Changing an antibody Fv against a bacterial nucleotidyltransferase

Target nucleotidyltransferase: MKEARLDLTPLRQAITSLQEGITLIDDTQWYNAQPTTVQRTLMAGVIQNFEFVYEISIKMLRRQLELEAASPEEVDHSHFRDLLRTAGEKGLIQDVAAWFHYRTMRNITSHTYNQEKAREVFQGTRAFIHDARHLLEQLDARNR

Starting Fv: VH: QVQLVQSGAEVKKPGSSVKVSCKASGYTSNDYIIHWVRQAPGQGLEWMGWISLHEGFIQYNEKFKGRVTITADKSTSTAYMELSSLRSEDTAVYYCAREHLFDEYWGQGTTVTVSS VL: DIQMTQSPSSLSASVGDRVTITCKASQNVNGKLAWYQQKPGKAPKSLISSFSILQSGVPSRFSGSGSGTDFTLTISSLQPEDFATYFCQQEFSVPYTFGQGTKVEIK

Modelled complex:
């Protein structure tokens, strides 16, 4: 197999795990009935899965653009803003504004733990999962 | 408390330009997005463009191509929208809306009237 | 551009009624659908993002649902302060287009 094709299995599996966690917490009656320790563990798990899917998504965006670029080295060193612009222009992502929000969510999870911030990040994962799936679809189409 | 305060109402002649400001206060971070949306009298809402305050990344509605310029000043937490070559159909209330994560707040609106 | 079509354009309802407003996109919007409430002379207020996520401070009588191209805003028990115009917006692809609005009037 040529290195010119991305292995999408890690992204697909990570998205599945994230969705499963979101689905459990979105069963609000069940979730609110759980002990506090279970609630915190599930929330922490979803946030960690978000971080993982986010990091894989950015990595695969960069790698896909490198495969398509005349100068792969330029893509390797591109700043986040330029990475997202190019990804949008190439149709790998549609809602560029949303990906700036996802970076903000990722930065929040890196710098402080706070229950209120954790809930805000969780709400964002419900939107993020849609964009992560769309990216997977676009990558899949290019790596058949 | 989060607030967006826009500049005051303006009356303009056709062919001129208008620049509307939108100042954000009550935020602890400057990594948010400002959208510009307008509403003609008795009409629906029309999205004009957005800017990332921190990154300076901009997208425009192509309908306004060449006539709209969106800018921001991070040091004052102020976004600006300038619309040039004004026409009577540009008469509208112009709103800014701040988006950070899933919180969205709107300015009070700026009425721009274009008349001879 | 993605066209957003709301139904109905207006409706009359009484306090306590269940109100349903629909929004149809001309193509799949990847769940990136928002709902806004606007009262006369006021800026729009965000109610729902990502078709079903309730904004902070919005009463639980508001809910959103849908998939693909078809979305619904529901007010389970209409209150006096809910008489307003409601707009949907797709946030998937620029330009982020709005529906034409649905006016909810007192019966």
């Amino acid at each position: 197999m040529k290195e010119a094709r991305l292995d999408l299995t890690p992204l697909r599996q990570a998205i599945t795990s994230l969705q499963e966690g979101i689905t459990l917490i979105d069963d609000t009656q069940w979730y609110n009935a759980q002990p506090t320790t279970v609630q915190r563990t599930l929330m922490a798990g979803v946030i960690q899965n978000f971080e993982f899917v986010y990091e894989i998504s950015i990595k695969m965006l960069r790698r896909q653009l490198e495969l398509e670029a005349a100068s792969p080295e330029e893509v390797d060193h591109s700043h986040f803003r330029d990475l997202l612009r190019t990804a949008g222009e190439k149709g790998l992502i549609q809602d560029v504004a949303a990906w700036f929000h996802y970076r903000t969510m990722r930065n929040i999870t890196s710098h402080t733990y706070n229950q209120e911030k954790a809930r805000e990040v969780f709400q964002g994962t419900r939107a993020f999962i849609h964009d992560a799936r769309h990216l997977l679809e676009q990558l899949d189409a290019r790596n058949r | 408390q989060v607030q967006l305060v826009q500049s005051g109402a303006e009356v303009k002649k056709p062919g001129s330009s208008v620049k509307v400001s939108c100042k954000a206060s009550g935020y602890t971070s400057n990594d948010y997005i400002i959208h510009w949306v307008r509403q003609a009298p008795g009409q629906g809402l029309e999205w004009m463009g957005w800017i990332s305050l921190h990154e300076g990344f901009i997208q425009y509605n192509e309908k306004f191509k060449g006539r709209v310029t969106i800018t921001a000043d991070k040091s004052t937490s102020t976004a600006y929208m300038e619309l040039s070559s004004l026409r009577s159909e540009d008469t509208a209330v112009y709103y800014c809306a701040r988006e950070h994560l899933f919180d969205e707040y709107w300015g009070q609106g700026t009425t721009v009237t274009v008349s001879s | 551009d993605i066209q957003m079509t709301q139904s109905p354009s207006s409706l009359s309802a009484s306090v306590g009624d269940r109100v349903t407003i629909t929004c149809k996109a001309s193509q799949n919007v990847n769940g990136k659908l928002a709902w806004y409430q606007q009262k006369p002379g006021k800026a729009p207020k965000s109610l729902i993002s990502s078709f079903s996520i309730l904004q902070s401070g919005v009463p639980s009588r508001f809910s959103g649902s849908g998939s693909g191209t078809d979305f619904t805003l529901t007010i389970s028990s209409l209150q006096p302060e809910d008489f307003a115009t409601y707009f949907c917006q797709q946030e998937f692809s620029v330009p982020y287009t709005f529906g034409q609005g649905t006016k909810v009037e007192i019966k």

The site was mostly helical. The heavy chain covered target A97, F100, H101 and T104, along with the arginines R81, R85 and R103, while the light chain met target Q94, D95, H130 and D131. Numbering is sequential along each chain. Structures and outcomes alike were computed, with no assay behind them. Each round began from the best design so far, the template.

Round 1 changed heavy-chain S to Q at position 52, and light-chain N to Y at 30 and F to L at 92. The serine had grazed target F100, the asparagine had hydrogen-bonded to the target H130 backbone, and the phenylalanine had rested on target Q94 and H134. With these changes, the Fv was predicted to bind worse. The glutamine packed against target F100, but the hydrogen bond and the H134 contact disappeared, which probably outweighed that gain.

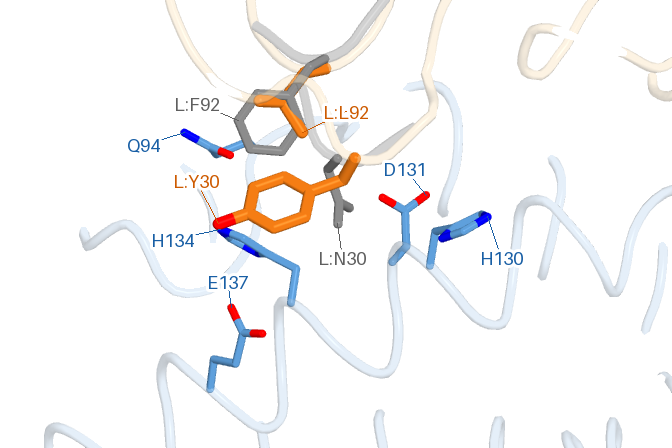
Light-chain N to Y at 30 and F to L at 92 near target Q94, H130 and H134, with old side chains gray, new ones orange and target residues blue. These views use one predicted model apiece and draw its polar contacts as dashes; the text counts only contacts that most of the models share.

Round 2 changed heavy-chain L to D at position 101 and light-chain F to Y at 92. The leucine had covered target T104 and M105, its backbone bonding to target H101; the phenylalanine had met target Q94 and H134. As modeled, the pair appeared to impair binding severely. No reliable pose emerged, but burying a carboxylate in the leucine's place was plausibly costly.

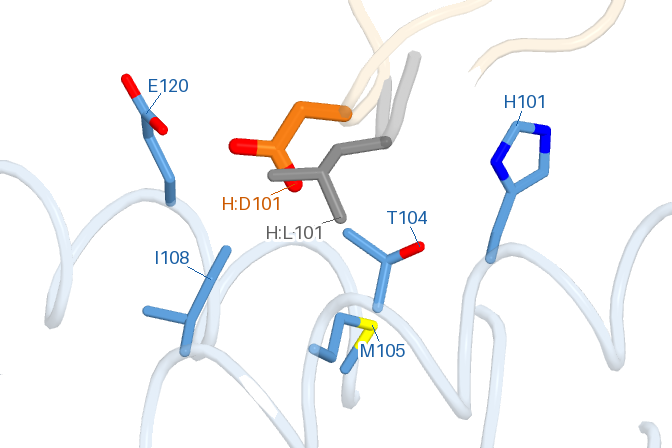
Heavy-chain L to D at 101, overlaid on the earlier pose near target T104, M105 and E120.

Round 3 changed heavy-chain S to Q at position 52 and light-chain S to V at 93, where the serines had brushed target F100 and Q94 respectively. Checked in silico, this looked like an upgrade, and it became the template. Both larger side chains now packed against those residues, probably filling slack. Since round 1 shared the glutamine, the light-chain choices apparently separated the two outcomes.

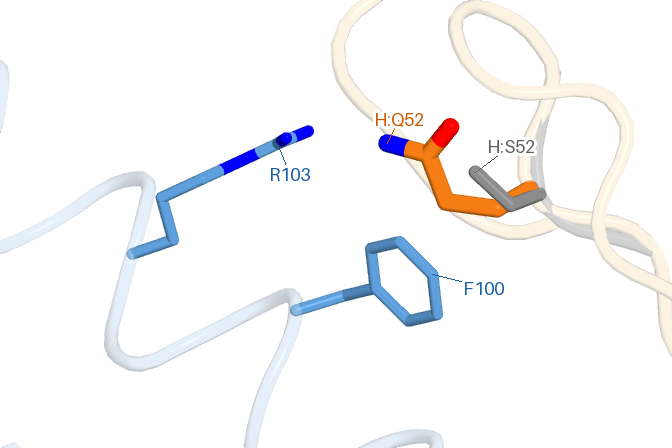
Heavy-chain S to Q at 52 beside target F100 and R103.

Round 4 changed heavy-chain E to I at position 55 and Q to Y at 59, and light-chain F to K at 92. The glutamate had formed a salt bridge with target R103, the glutamine had grazed target V96, and the phenylalanine had met target Q94 and H134. Under these changes, predicted binding was far worse. The pose was uncertain, though removing the arginine's counter-charge was one likely cause.

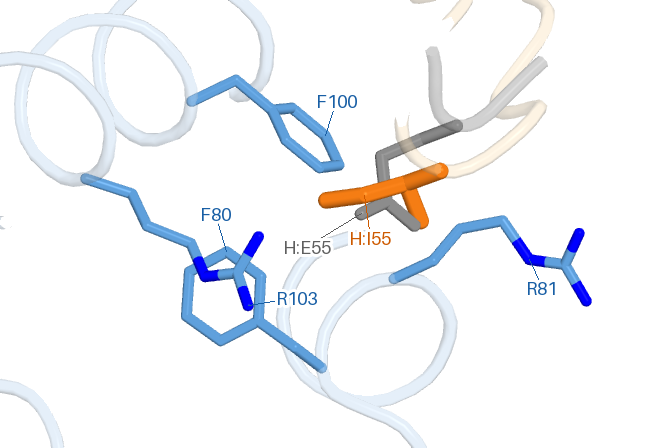
Heavy-chain E to I at 55 near target R81, F100 and R103.

Round 5 changed heavy-chain Q to E at position 52, E to D at 55 and F to A at 57. All three had touched target F100, with the glutamate also pairing with target R103 and the ring reaching target R81, R85 and V96. The predicted affinity trailed far behind the template's. The complex could not be placed reliably; presumably the extra acid could not offset a missing ring and a shorter reach at 55.

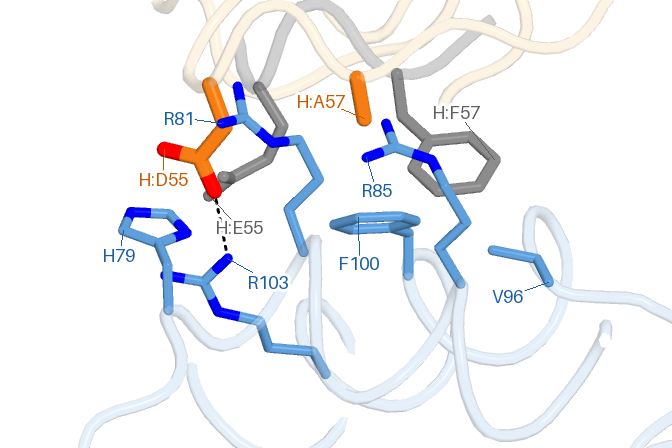
Heavy-chain E to D at 55 and F to A at 57 near target R81, R85, F100 and R103.

Round 6 changed heavy-chain I to V at position 33, and light-chain S to G at 50 and Y to V at 96. These had respectively rested on target A97, brushed target A127 and hydrogen-bonded to target D95. So altered, the Fv was expected to bind far worse. No dependable pose remained, but all three side chains shrank, and losing the tyrosine hydroxyl may have mattered.

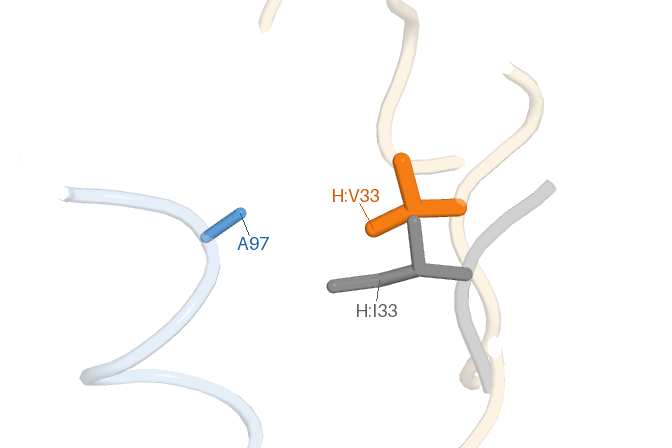
Heavy-chain I to V at 33 beside target A97.

Round 7 changed heavy-chain E to D at position 99 and light-chain G to I at 31, neither of which had held a consistent contact in the template. The modeled pair appeared to enhance binding and was carried forward. The aspartate hydrogen-bonded to target H101, and the isoleucine covered target H130, which light-chain N30 released. Heavy-chain F102 also gained target A98, H101 and Y102, so the benefit may have come partly from repacking.

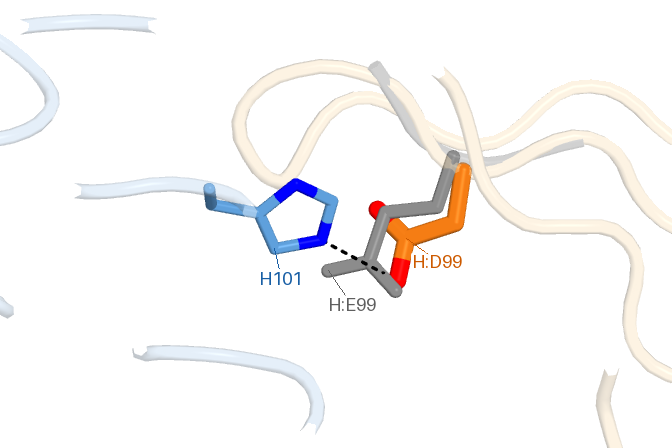
Heavy-chain E to D at 99 beside target H101.

Round 8 changed heavy-chain F to A at position 57 and F to H at 102. The first ring had spanned target R81, R85, V96 and F100, the second target A98, H101, Y102, G124 and A127. In silico, this looked like a major downgrade. The alanine kept only target F100, while the histidine bonded to the backbone of target E120 and G124. Those polar bonds apparently could not repay the lost packing.

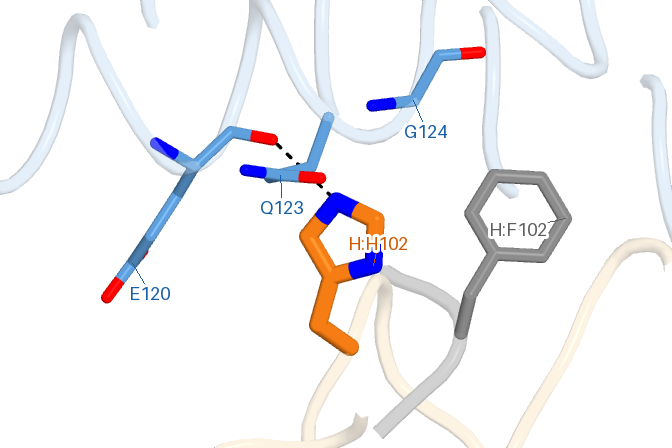
Heavy-chain F to H at 102 near target E120, Q123 and G124, with the old binder overlaid on the new pose.

Round 9 changed heavy-chain E to I at position 55 and L to Y at 101. The glutamate had engaged target R81, F100 and R103, and the leucine target H101, T104 and E120. Under this pair, computed binding was far worse, without a trustworthy pose. As in round 4, suspicion fell on the missing salt bridge, though the tyrosine could have contributed.

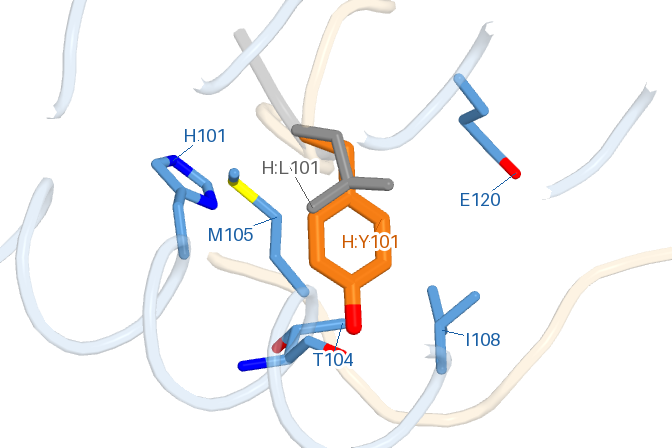
Heavy-chain L to Y at 101, overlaid on the earlier pose near target H101, T104 and E120.

Round 10 changed light-chain S to Y at position 50 and V to T at 93, which had lightly touched target A127 and Q94 respectively. The predicted affinity roughly equaled that of the template, which was retained. The tyrosine leaned on target A127 and the threonine hydrogen-bonded to target Q94, but heavy-chain L101 lost its backbone bond and heavy-chain F102 some packing. Gains and losses seemingly cancelled.

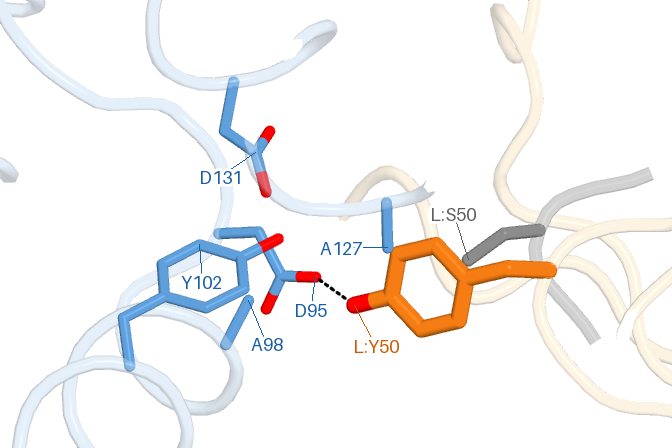
Light-chain S to Y at 50 near target A98, Y102 and A127.

Round 11 changed heavy-chain L to P at position 101 and light-chain V to L at 93. The leucine's backbone had bonded to target H101, and the valine had grazed target Q94. With both changes, the Fv was predicted to bind worse. The new light-chain leucine gained nothing, while the proline packed against target H101, T104 and M105 without the hydrogen bond. Proline lacks an amide hydrogen and restricts the backbone, which may have distorted the loop.

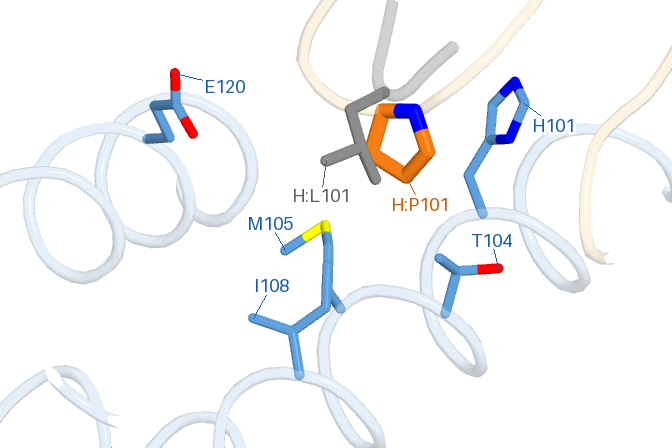
Heavy-chain L to P at 101 near target H101, T104 and M105.

Round 12 changed heavy-chain W to S at position 50, F to M at 57 and F to L at 102. The first two rings had shared target V96 and F100, and the third had lain against target residues including Y102 and A127. As modeled, the trio appeared to impair binding greatly. No pose was convincing; stripping out these aromatics probably removed too much nonpolar surface.

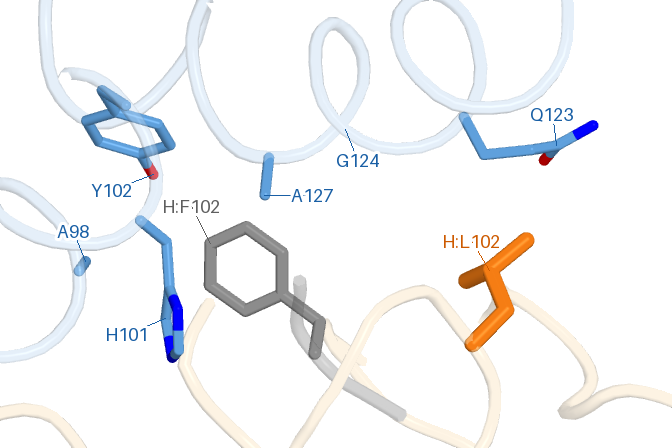
Heavy-chain F to L at 102, overlaid on the earlier pose near target H101, Y102 and A127.

Round 13 changed heavy-chain I to G at position 33, F to L at 57 and D to G at 99. The isoleucine had touched target A97 and H101, the ring target R81, R85, V96 and F100, and the aspartate target H101. Checked computationally, this looked like a downgrade. The leucine kept the ring's partners, whereas neither glycine held a contact, suggesting that the loss lay around target A97 and H101.

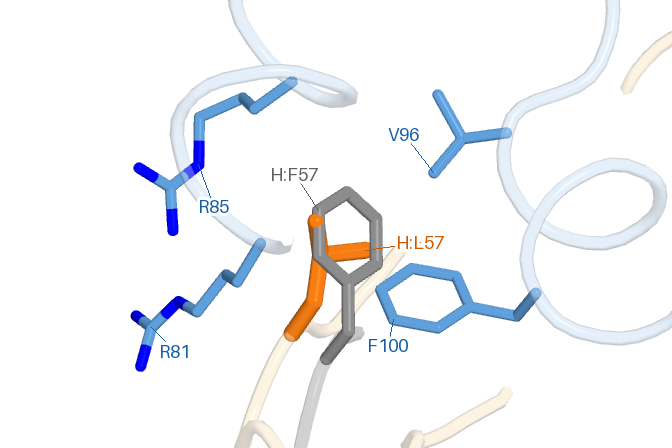
Heavy-chain F to L at 57 near target R81, R85, V96 and F100.

Round 14 changed heavy-chain L to F at position 101, and light-chain I to V at 31 and F to L at 92. The leucine had contacted target H101, T104 and E120, the isoleucine target H130, and the phenylalanine target Q94. Under these changes, predicted binding was better, and all were kept. The new ring spread over target T104, M105, E120, V121 and G124, the valine met target A127 and H130, and light-chain L92 only skimmed the surface. Broader aromatic packing was a plausible cause, though no variant isolated it.

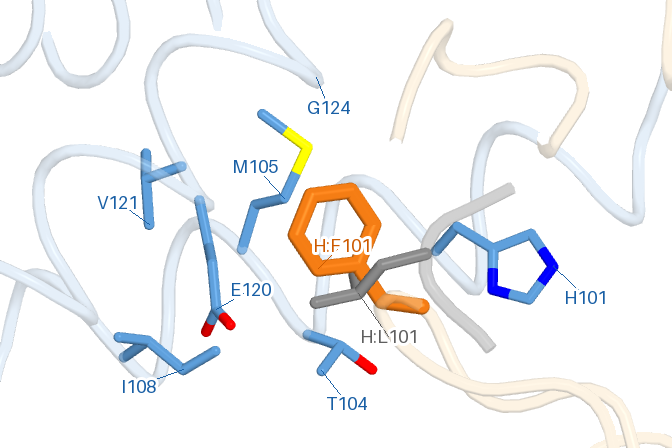
Heavy-chain L to F at 101 near target T104, M105, V121 and G124.

Round 15 changed heavy-chain F to W at position 57 and light-chain E to N at 91. The ring had covered target R81, R85, V96 and F100, and the glutamate had brushed target D95. The predicted affinity fell far short of the template's. The tryptophan kept those partners and added target L84, and the asparagine still brushed target D95. Despite some shifts elsewhere, the contacts did not explain so large a drop.

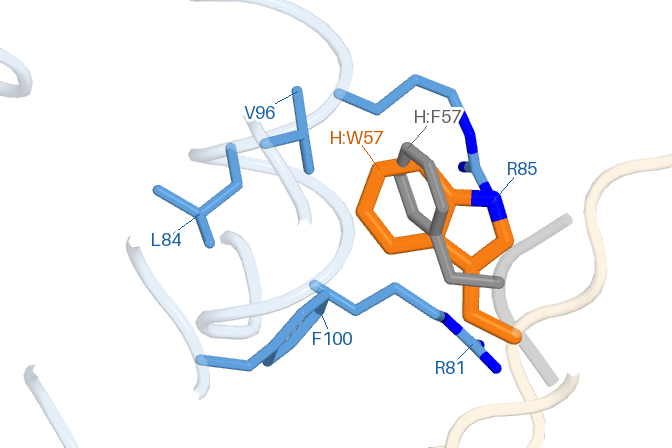
Heavy-chain F to W at 57 near target R81, L84, R85 and F100.

The best design, predicted to bind far better than the start, came from round 14: VH: QVQLVQSGAEVKKPGSSVKVSCKASGYTSNDYIIHWVRQAPGQGLEWMGWIQLHEGFIQYNEKFKGRVTITADKSTSTAYMELSSLRSEDTAVYYCARDHFFDEYWGQGTTVTVSS VL: DIQMTQSPSSLSASVGDRVTITCKASQNVNVKLAWYQQKPGKAPKSLISSFSILQSGVPSRFSGSGSGTDFTLTISSLQPEDFATYFCQQELVVPYTFGQGTKVEIK

It carried heavy-chain Q52, D99 and F101 and light-chain V31, L92 and V93. In its confidently modeled interface, light-chain F51 lay against target H101, Y102, G124 and A127, while heavy-chain F102 sat on target I108 and E120.

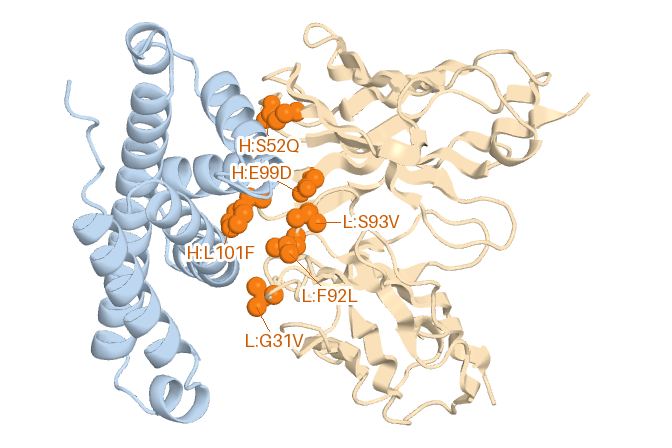
The final complex, with the target pale blue, the binder pale orange and side chains differing from the start as orange spheres.

Overall, the predictions favored aromatics at heavy-chain 50 and 57 over target V96 and F100, with glutamine at 52 alongside, and phenylalanines at heavy-chain 101 and 102 against the helices bearing target M105 and E120. The favored polar partners were heavy-chain E55 for target R103, heavy-chain D99 for target H101, light-chain Y96 for target D95 and the never-varied light-chain K32 for target D131. Small branched side chains suited light-chain 31 and 93. Because changes always came in groups, these assignments remained inferences. The predictions argued against aspartate or proline at heavy-chain 101, replacing heavy-chain E55, trimming the heavy-chain aromatics, or assuming that a bigger ring at heavy-chain 57 would help.